# Reshaping a minibinder for the C-terminal domain of TnsD

The target is a Photobacterium protein containing the C-terminal domain of the Tn7 transposition protein TnsD.

Target sequence: MDYYAGIELQHIYLEVYAERYHSLRQYFEAYYCYRHGLVTRQNKPDWAQILPHAMPSKAARATGYLKLCVSELKLPLEVMVGKLKTLVRDDELSVAAIQHLLEQELAYVRITREEWKRLKDKGLLTAMPADYYRPDAQCYQDADSRFQRAAISFS

Starting binder: MKKELRKIVRELLKLAYKTYKKGKQPKKTFKKAFDKHVNSHRGELNAGEVKKLKFVKRILLLKLKRLKRYRRYRRRYRRRR

Predicted complex (target, then binder):
């Protein structure tokens, strides 16, 4: 793992260990940038590179213009924070546990501003659909479920 | 106890953040304040906890210069959107 990605991971661990969750969005972005080489010439996180790097929706590919698009977490920040709080509650917090969670769940998509508005209008910017949490649902723990609920296709 | 160490780490994280907002020599200022804070708890800390706080100190010193720049750079990025 990249040296600076490791520093960001360990800093995230300290924040979560201290039960501080309010700044994690920016630290997740920094970790992601280092993990994917999205850095300036001075080897600092280059947040602007997340948008062109992110997995585009079908509509985002069709536009041809990045200005009509936004980057969005694949799994909402609040859901990511909930998973971290569970690690703390269950006494399972470790640097490795956070690394596993981030490598499995921390990703960005590129969607159009119209698609983003659909997520917002359906209350899916900060939450997953109920079926995400139901073990008997077909989309149980499927991070794509909120995009599917908002008719956002990636194929 | 784990709860007490979590509180100490939380206080040290806040200290690092405040040090970056102020001061001309943030690393020197942070190191002094960090050591003073840890020393005030020395009698409560076992060897494993001391080792963890050394790890905390190292990570925060590595991040000290970047905390202010991340906030400024990220605000400019968000304004463009």
């Amino acid at each position: 793992m990249d040296y600076y990605a490791g520093i960001e991971l360990q800093h995230i661990y300290l924040e979560v260990y201290a039960e501080r969750y309010h700044s994690l969005r920016q630290y997740f972005e920094a970790y992601y940038c280092y993990r994917h080489g999205l850095v300036t010439r001075q080897n600092k996180p280059d947040w602007a590179q997340i948008l062109p790097h992110a997995m585009p929706s079908k509509a985002a590919r069709a536009t041809g213009y990045l200005k009509l698009c936004v980057s969005e977490l694949k799994l909402p920040l609040e859901v990511m924070v909930g998973k971290l709080k569970t690690l703390v509650r269950d006494d399972e917090l470790s640097v490795a546990a956070i690394q596993h969670l981030l490598e499995q769940e921390l990703a960005y998509v590129r969607i159009t501003r119209e698609e983003w508005k659909r997520l917002k209008d359906k209350g899916l910017l900060t939450a997953m659909p109920a079926d995400y949490y139901r073990p008997d649902a077909q989309c149980y723990q499927d991070a794509d479920s909120r995009f599917q609920r908002a008719a956002i296709s990636f194929s | 106890m784990k709860k007490e160490l979590r509180k100490i780490v939380r206080e040290l994280l806040k200290l690092a953040y405040k040090t970056y907002k102020k001061g001309k020599q943030p690393k020197k200022t942070f190191k002094k304040a960090f050591d003073k804070h840890v020393n005030s708890h020395r009698g409560e800390l076992n060897a494993g906890e001391v080792k963890k706080l050394k790890f905390v100190k190292r990570i925060l010193l590595l991040k000290l210069k970047r905390l202010k720049r991340y906030r400024r750079y990220r605000r400019r990025y968000r304004r463009r959107r």

Every structure and effect described here is a computer prediction, not a measurement.

## Two binder helices along the target

The first step is L13P/I59T/L60Q. All three original residues touch target L14, with L13 reaching from binder helix 1 and I59 and L60 from helix 3. The result comes out far behind in the prediction, so the starting binder remains the working design. The pose shifts, T59 and Q60 hydrogen-bond to target H11, and none of the three now packs against target L14. Lost hydrophobic cover and a helix-disrupting proline are both plausible causes.

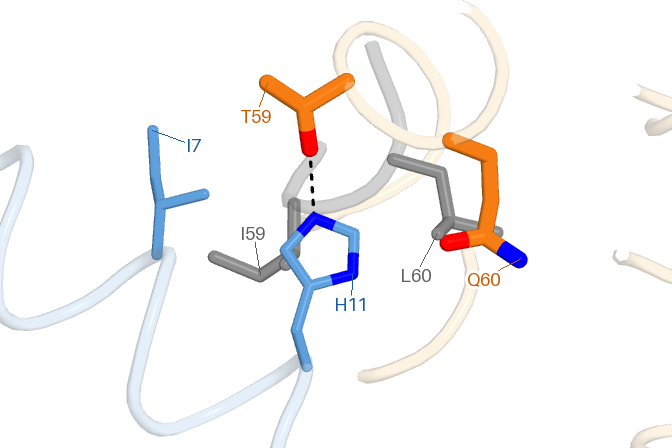
I59T/L60Q near target I7 and H11, with the old binder laid onto the new pose; old side chains are gray, new ones orange and target residues blue. Throughout, dashed lines are the polar contacts of just the one model drawn; some don't hold up in repeat predictions, and the text doesn't count them.

Next is R6N/R66A/Y73F. In helix 1, R6 lies against target Y17 and hydrogen-bonds to its backbone; in helix 3, R66 bonds to target Y34 and Y73 touches target W47. The combination is predicted to be severely damaging. No reliable binding arrangement emerges, perhaps because shortening both arginines removes widely separated anchors.

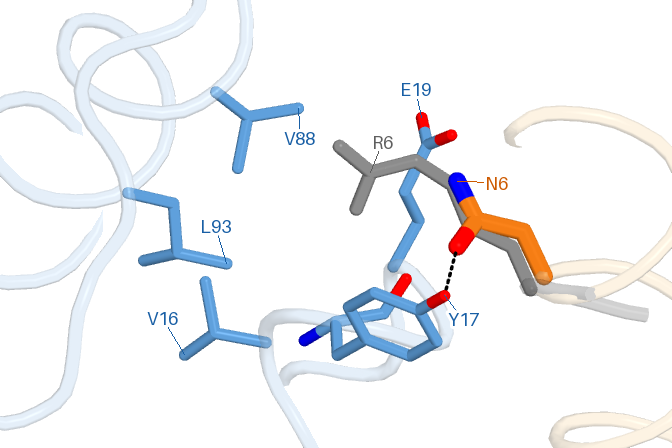
R6N with target V16, Y17 and E19.

L62W/R74M changes two helix 3 residues: L62 touches target I7, while R74 meets target Q26 and forms a salt bridge with E29. This pair falls behind in the prediction. W62 adds contact with target Y4 and M74 turns to target W47, but the extra nonpolar contact apparently does not repay the lost salt bridge or the added bulk.

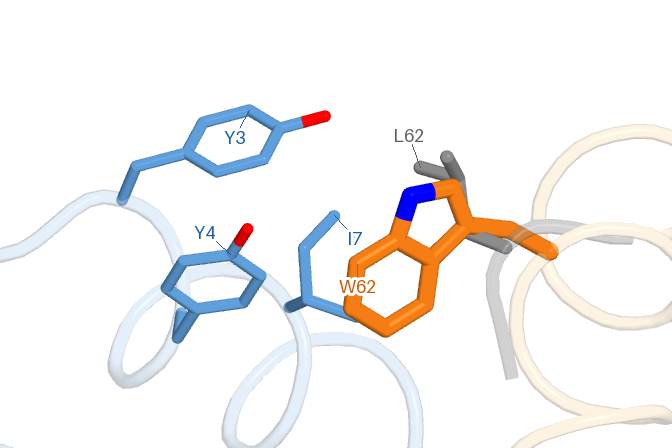
L62W with target Y3, Y4 and I7.

R6L/F55I replaces the arginine on target Y17 and the helix 3 ring spanning target Q10, Y13 and L14. The predicted damage is severe. Again no dependable pose appears. Leucine cannot make arginine's side-chain hydrogen bond and isoleucine offers less surface than phenylalanine, so either could contribute.

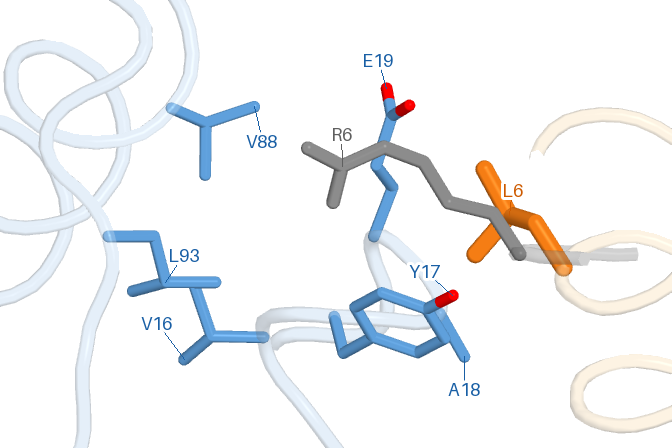
R6L with target Y17, A18 and E19.

In L13N/F55D/R66I, two hydrophobic residues on target L14 become polar, and the partner of target Y34 becomes hydrophobic. The design comes out far behind in the prediction. In a shifted pose, N13 bonds to target E15, D55 has no lasting partner and I66 only grazes the target. One new hydrogen bond seems poor compensation for that packing.

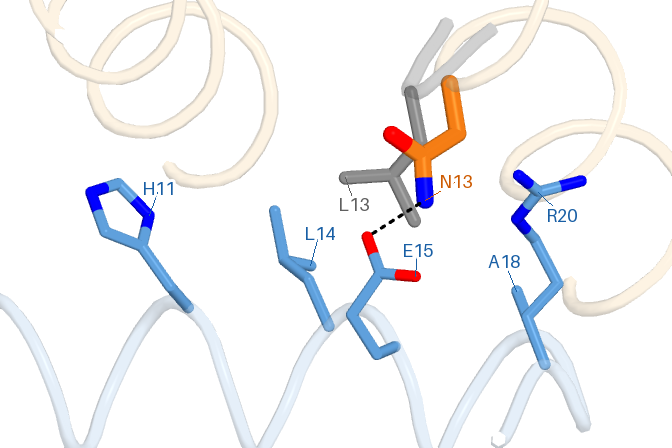
L13N with target L14, E15 and R20.

L13D/Y73F/R74E alters the binder residues that touch target L14, W47 and E29, respectively. It is predicted to be highly damaging. The pose moves, and although F73 gains neighbors and D13 pairs with target R20, D13 also sits near target E15, while E74 loses contact. Placing acids beside the target's glutamates probably hurts.

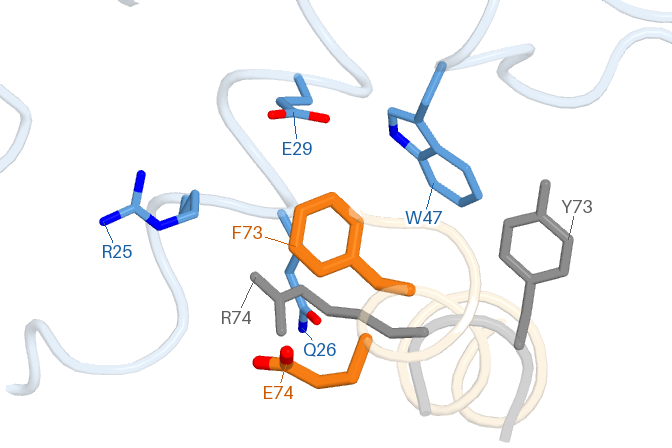
Y73F/R74E near target R25, Q26, E29 and W47, with the old binder laid onto the new pose.

## Helix 3 at target H11 and W47

K63I/R76W replaces a lysine that touches target I7 and H11 and pairs with E8, along with an arginine that has no regular partner. The pair comes out ahead in the prediction and becomes the working design. I63 keeps the contact with target H11, W76 settles against target W47 and A48, and binder R66 now pairs with target E8. The new aromatic packing is an attractive explanation, though neither replacement is tested alone.

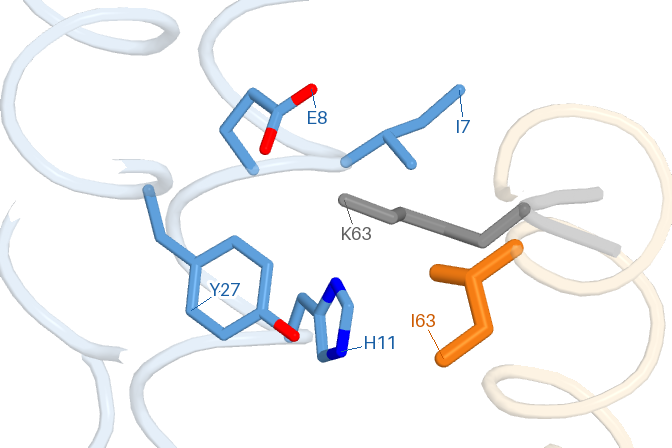
K63I with target I7, E8 and H11.

## Around target L14 and the E19–R20 loop

The next step is R6K/R10Q/L60I. Binder R6 and R10, both in helix 1, bond to the backbone of target Y17 and A18, with R6 now also pairing with E19; L60 touches target L14. These replacements are predicted to be tolerated, but with no gain they are not kept. K6 preserves the salt bridge and Q10 the backbone bond, while I60 brushes target L14. Retaining those polar links may be enough.

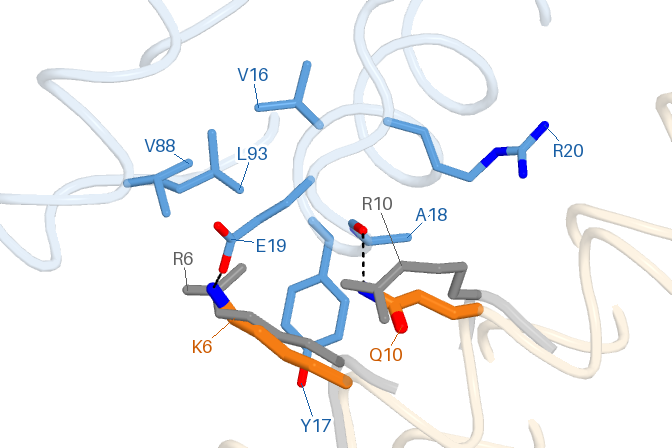
R6K/R10Q with target Y17, A18, E19 and R20.

L13K/I59S targets two binder residues flanking target L14, which also touch target E15 and Q10, respectively. The prediction puts it far behind. K13 gains a salt bridge to target E15 but leaves L14, and the small S59 bonds to target Q10 while still touching L14. Polar links again seem a poor substitute for hydrophobic bulk here.

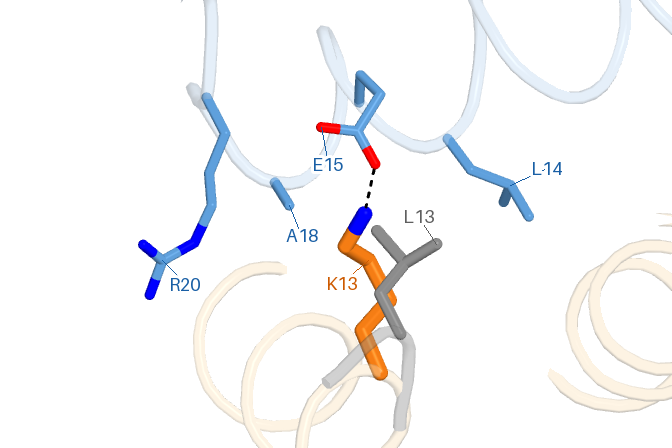
L13K with target L14, E15 and A18.

With R6I/L13Y, the binder changes its contacts to target Y17 and E19 and to target L14 and E15. This is predicted to be damaging. Y13 keeps its packing and bonds to target E15, while I6 rests on target Y17 and A18 without a salt bridge or backbone bond. Those missing links, or the larger ring, may account for the decline.

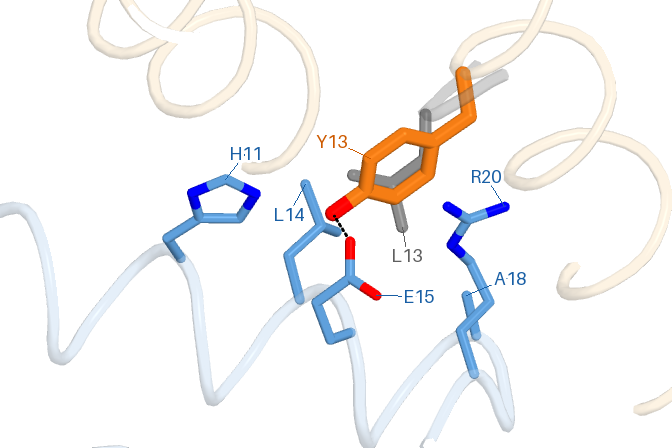
L13Y with target L14, E15 and R20.

K14Q/Y17T lies further along helix 1, where K14 sits near the like-charged target R20 and binder Y17 bonds to target H11 and E15. The design comes out level in the prediction and is not adopted. Both new side chains only skim target R20. Either the tyrosine's bonds matter little, or relief from repulsion offsets their loss.

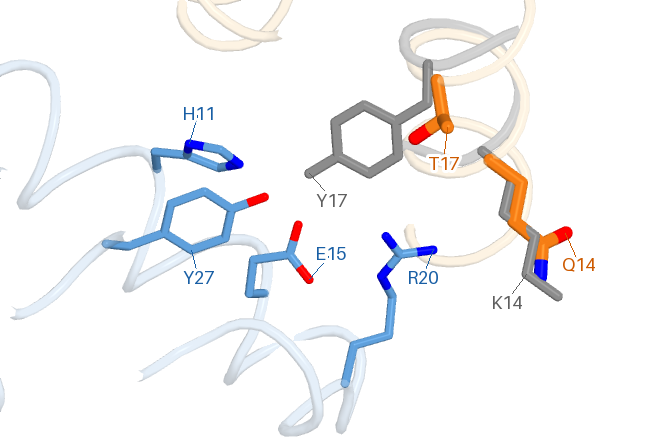
K14Q/Y17T with target H11, E15 and R20.

L13M/Y17D/R69Y revisits the binder leucine on target L14 and the binder tyrosine on target H11 and E15, and replaces a helix 3 arginine touching target Y34 and P45. All three together are predicted to be tolerated, leaving the working design unchanged. M13 retains leucine's packing, D17 pairs with target R20, and Y69 lies along target K44, P45 and W47. Methionine probably fits because it is both hydrophobic and flexible.

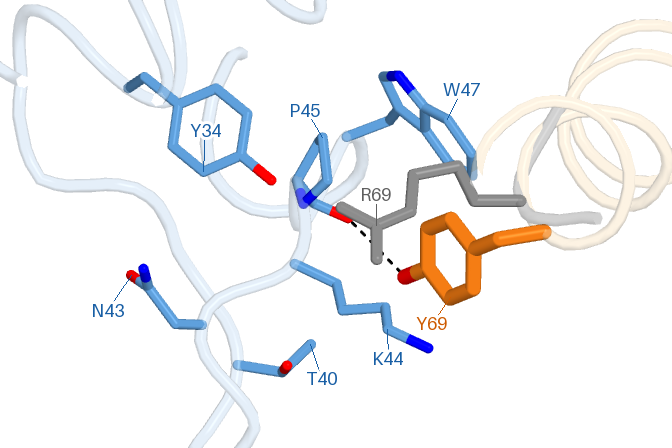
R69Y with target Y34, K44, P45 and W47.

## Target Y13, E8 and their neighbors

Y17Q/V56L/R66Q changes the same binder tyrosine, a helix 3 valine on target L14, and the arginine that touches target Y4 and I7 and bonds to E8 and Y34. The predicted damage is large. Q17 bonds to target R20 and L56 still meets target L14, but Q66 hardly reaches its neighbors, and binder K52 and F55 lose target Y13. Since position 17 has accepted other residues, the lost charge at 66 or crowding at 56 is more suspect.

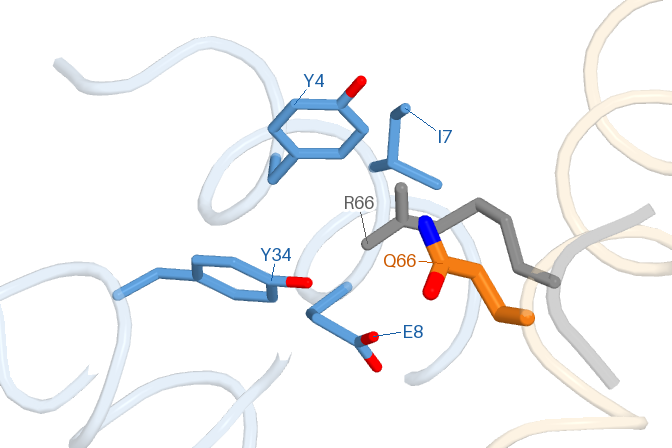
R66Q with target Y4, I7, E8 and Y34.

In R10F/F55L/V56G, the original residues touch target A18 and R20, target Y13, and target L14, respectively. The variant comes out behind in the prediction. F10 keeps its packing without the backbone bond, L55 loses contact and G56 scarcely reaches target L14. Thinner packing and a helix-weakening glycine may add to the cost of that missing bond.

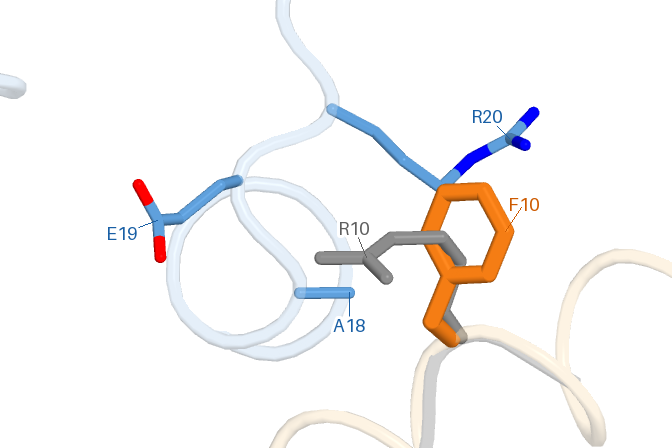
R10F with target A18, E19 and R20.

R66K/R74H replaces the binder arginines that bond to target E8 and Y34 and to target Q26. The prediction is essentially unchanged, and the pair is set aside. K66 keeps the salt bridge to target E8 and bonds to H11, while H74 has no stable contact. This suggests that positive charge serves position 66 and that the bond from 74 is dispensable.

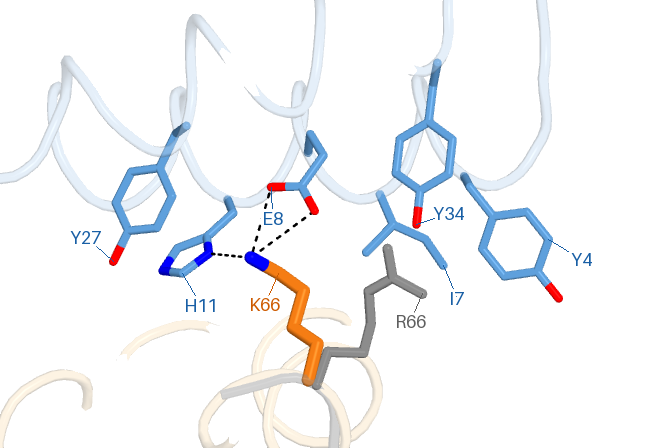
R66K with target I7, E8 and H11.

## Beside target R20 and H11

L13F/K14R/R58K changes the leucine on target L14 and E15, the lysine near target R20, and a helix 3 arginine grazing target Q10. It is predicted to be damaging. F13 extends to target A18 and R20, and neither R14 nor K58 holds a contact. Binder Y17 loses its bond to target H11, so the ring may disturb its neighbors, though the contacts give no clear explanation.

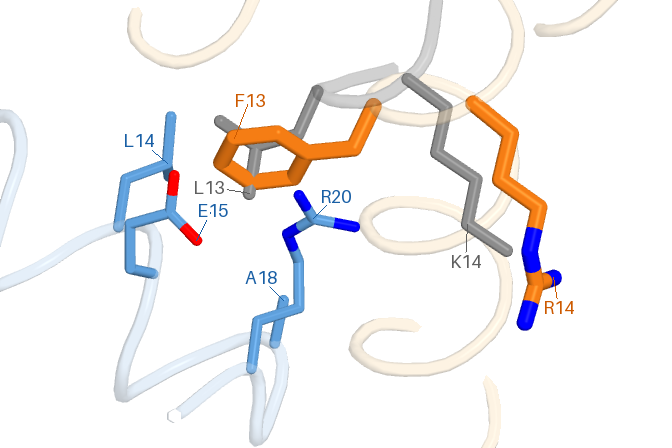
L13F/K14R with target L14, E15, A18 and R20.

I63V/L67V trims two helix 3 residues, the first resting on target H11 and the second just brushing it. The trimming is predicted to be tolerated and is not carried forward. V63 still touches target H11 while V67 loses contact, suggesting that little bulk is needed here.

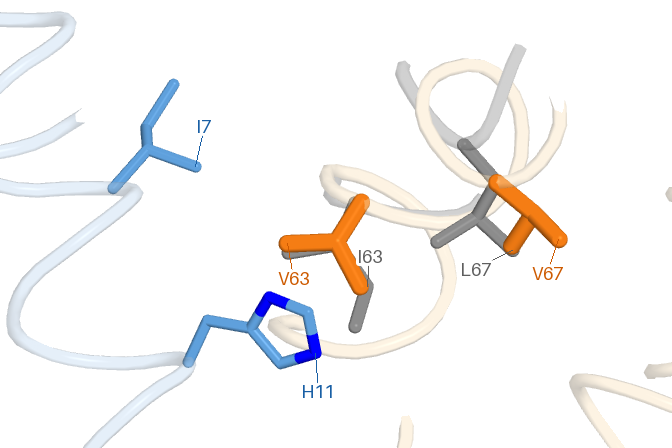
I63V/L67V with target I7 and H11.

K14E/A16M/R71D reverses the charge beside target R20 and changes two residues without regular target contacts, A16 in helix 1 and R71 in helix 3. It is predicted to be advantageous and becomes the working design. E14 forms a salt bridge with target R20, while M16 and D71 remain without partners. Turning repulsion into attraction is the likeliest reason, although indirect effects of the other two cannot be excluded.

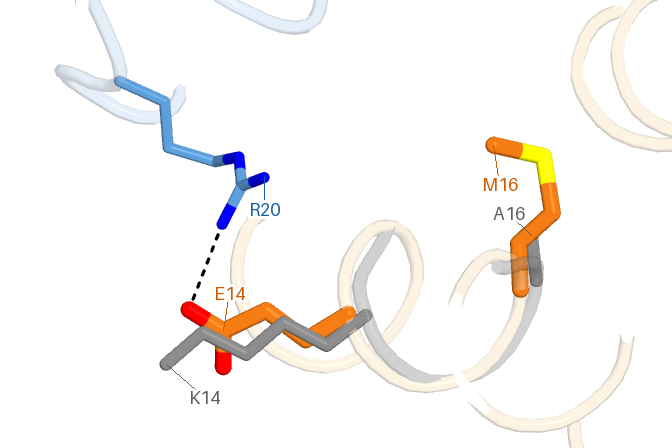
K14E/A16M with target R20.

R6K/Y70S replaces the arginine on target Y17 and E19 and a helix 3 tyrosine that bonds to target E8 and lies against Q26, Y27 and A30. It comes out behind in the prediction and is dropped. K6 keeps its salt bridge, but S70 loses contact and binder Y73 lets go of target E29. Because R6K was tolerated in another combination, the missing ring is the likelier cause.

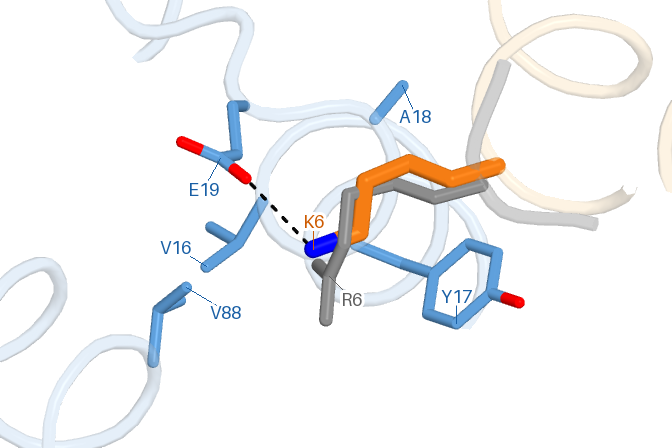
R6K with target Y17, A18 and E19.

## What this target wants

The best design overall carries K14E/A16M/K63I/R71D/R76W and has a confidently predicted interface.

Final binder: MKKELRKIVRELLELMYKTYKKGKQPKKTFKKAFDKHVNSHRGELNAGEVKKLKFVKRILLLILKRLKRYDRYRRWYRRRR

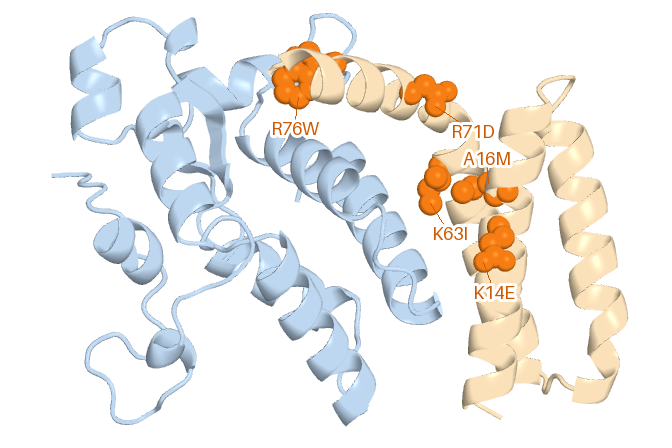
The final complex, with the target pale blue, the binder pale orange and side chains that differ from the start as orange spheres.

Because replacements are always grouped, preferences at single positions are inferences. The predictions favor hydrophobic cover around target L14: leucine or methionine at binder position 13, with F55, V56, I59 and a leucine or isoleucine at 60 nearby. Every variant with a polar, aromatic or proline residue at 13 falls behind, even when it gains new bonds.

Around that patch, the predictions favor arginine or lysine at binder positions 6 and 66, near target E19 and E8, a hydrogen-bond donor at 10, and glutamate at 14 facing target R20. Along helix 3, they favor isoleucine or valine at 63, tyrosine at 70 and tryptophan at 76 against target W47. Binder positions 17, 67 and 69 appear more forgiving. The changes to avoid are removing the positive charge at 6 or 66, shrinking the ring at 55 or 70, and trading the packing on target L14 for polar contacts.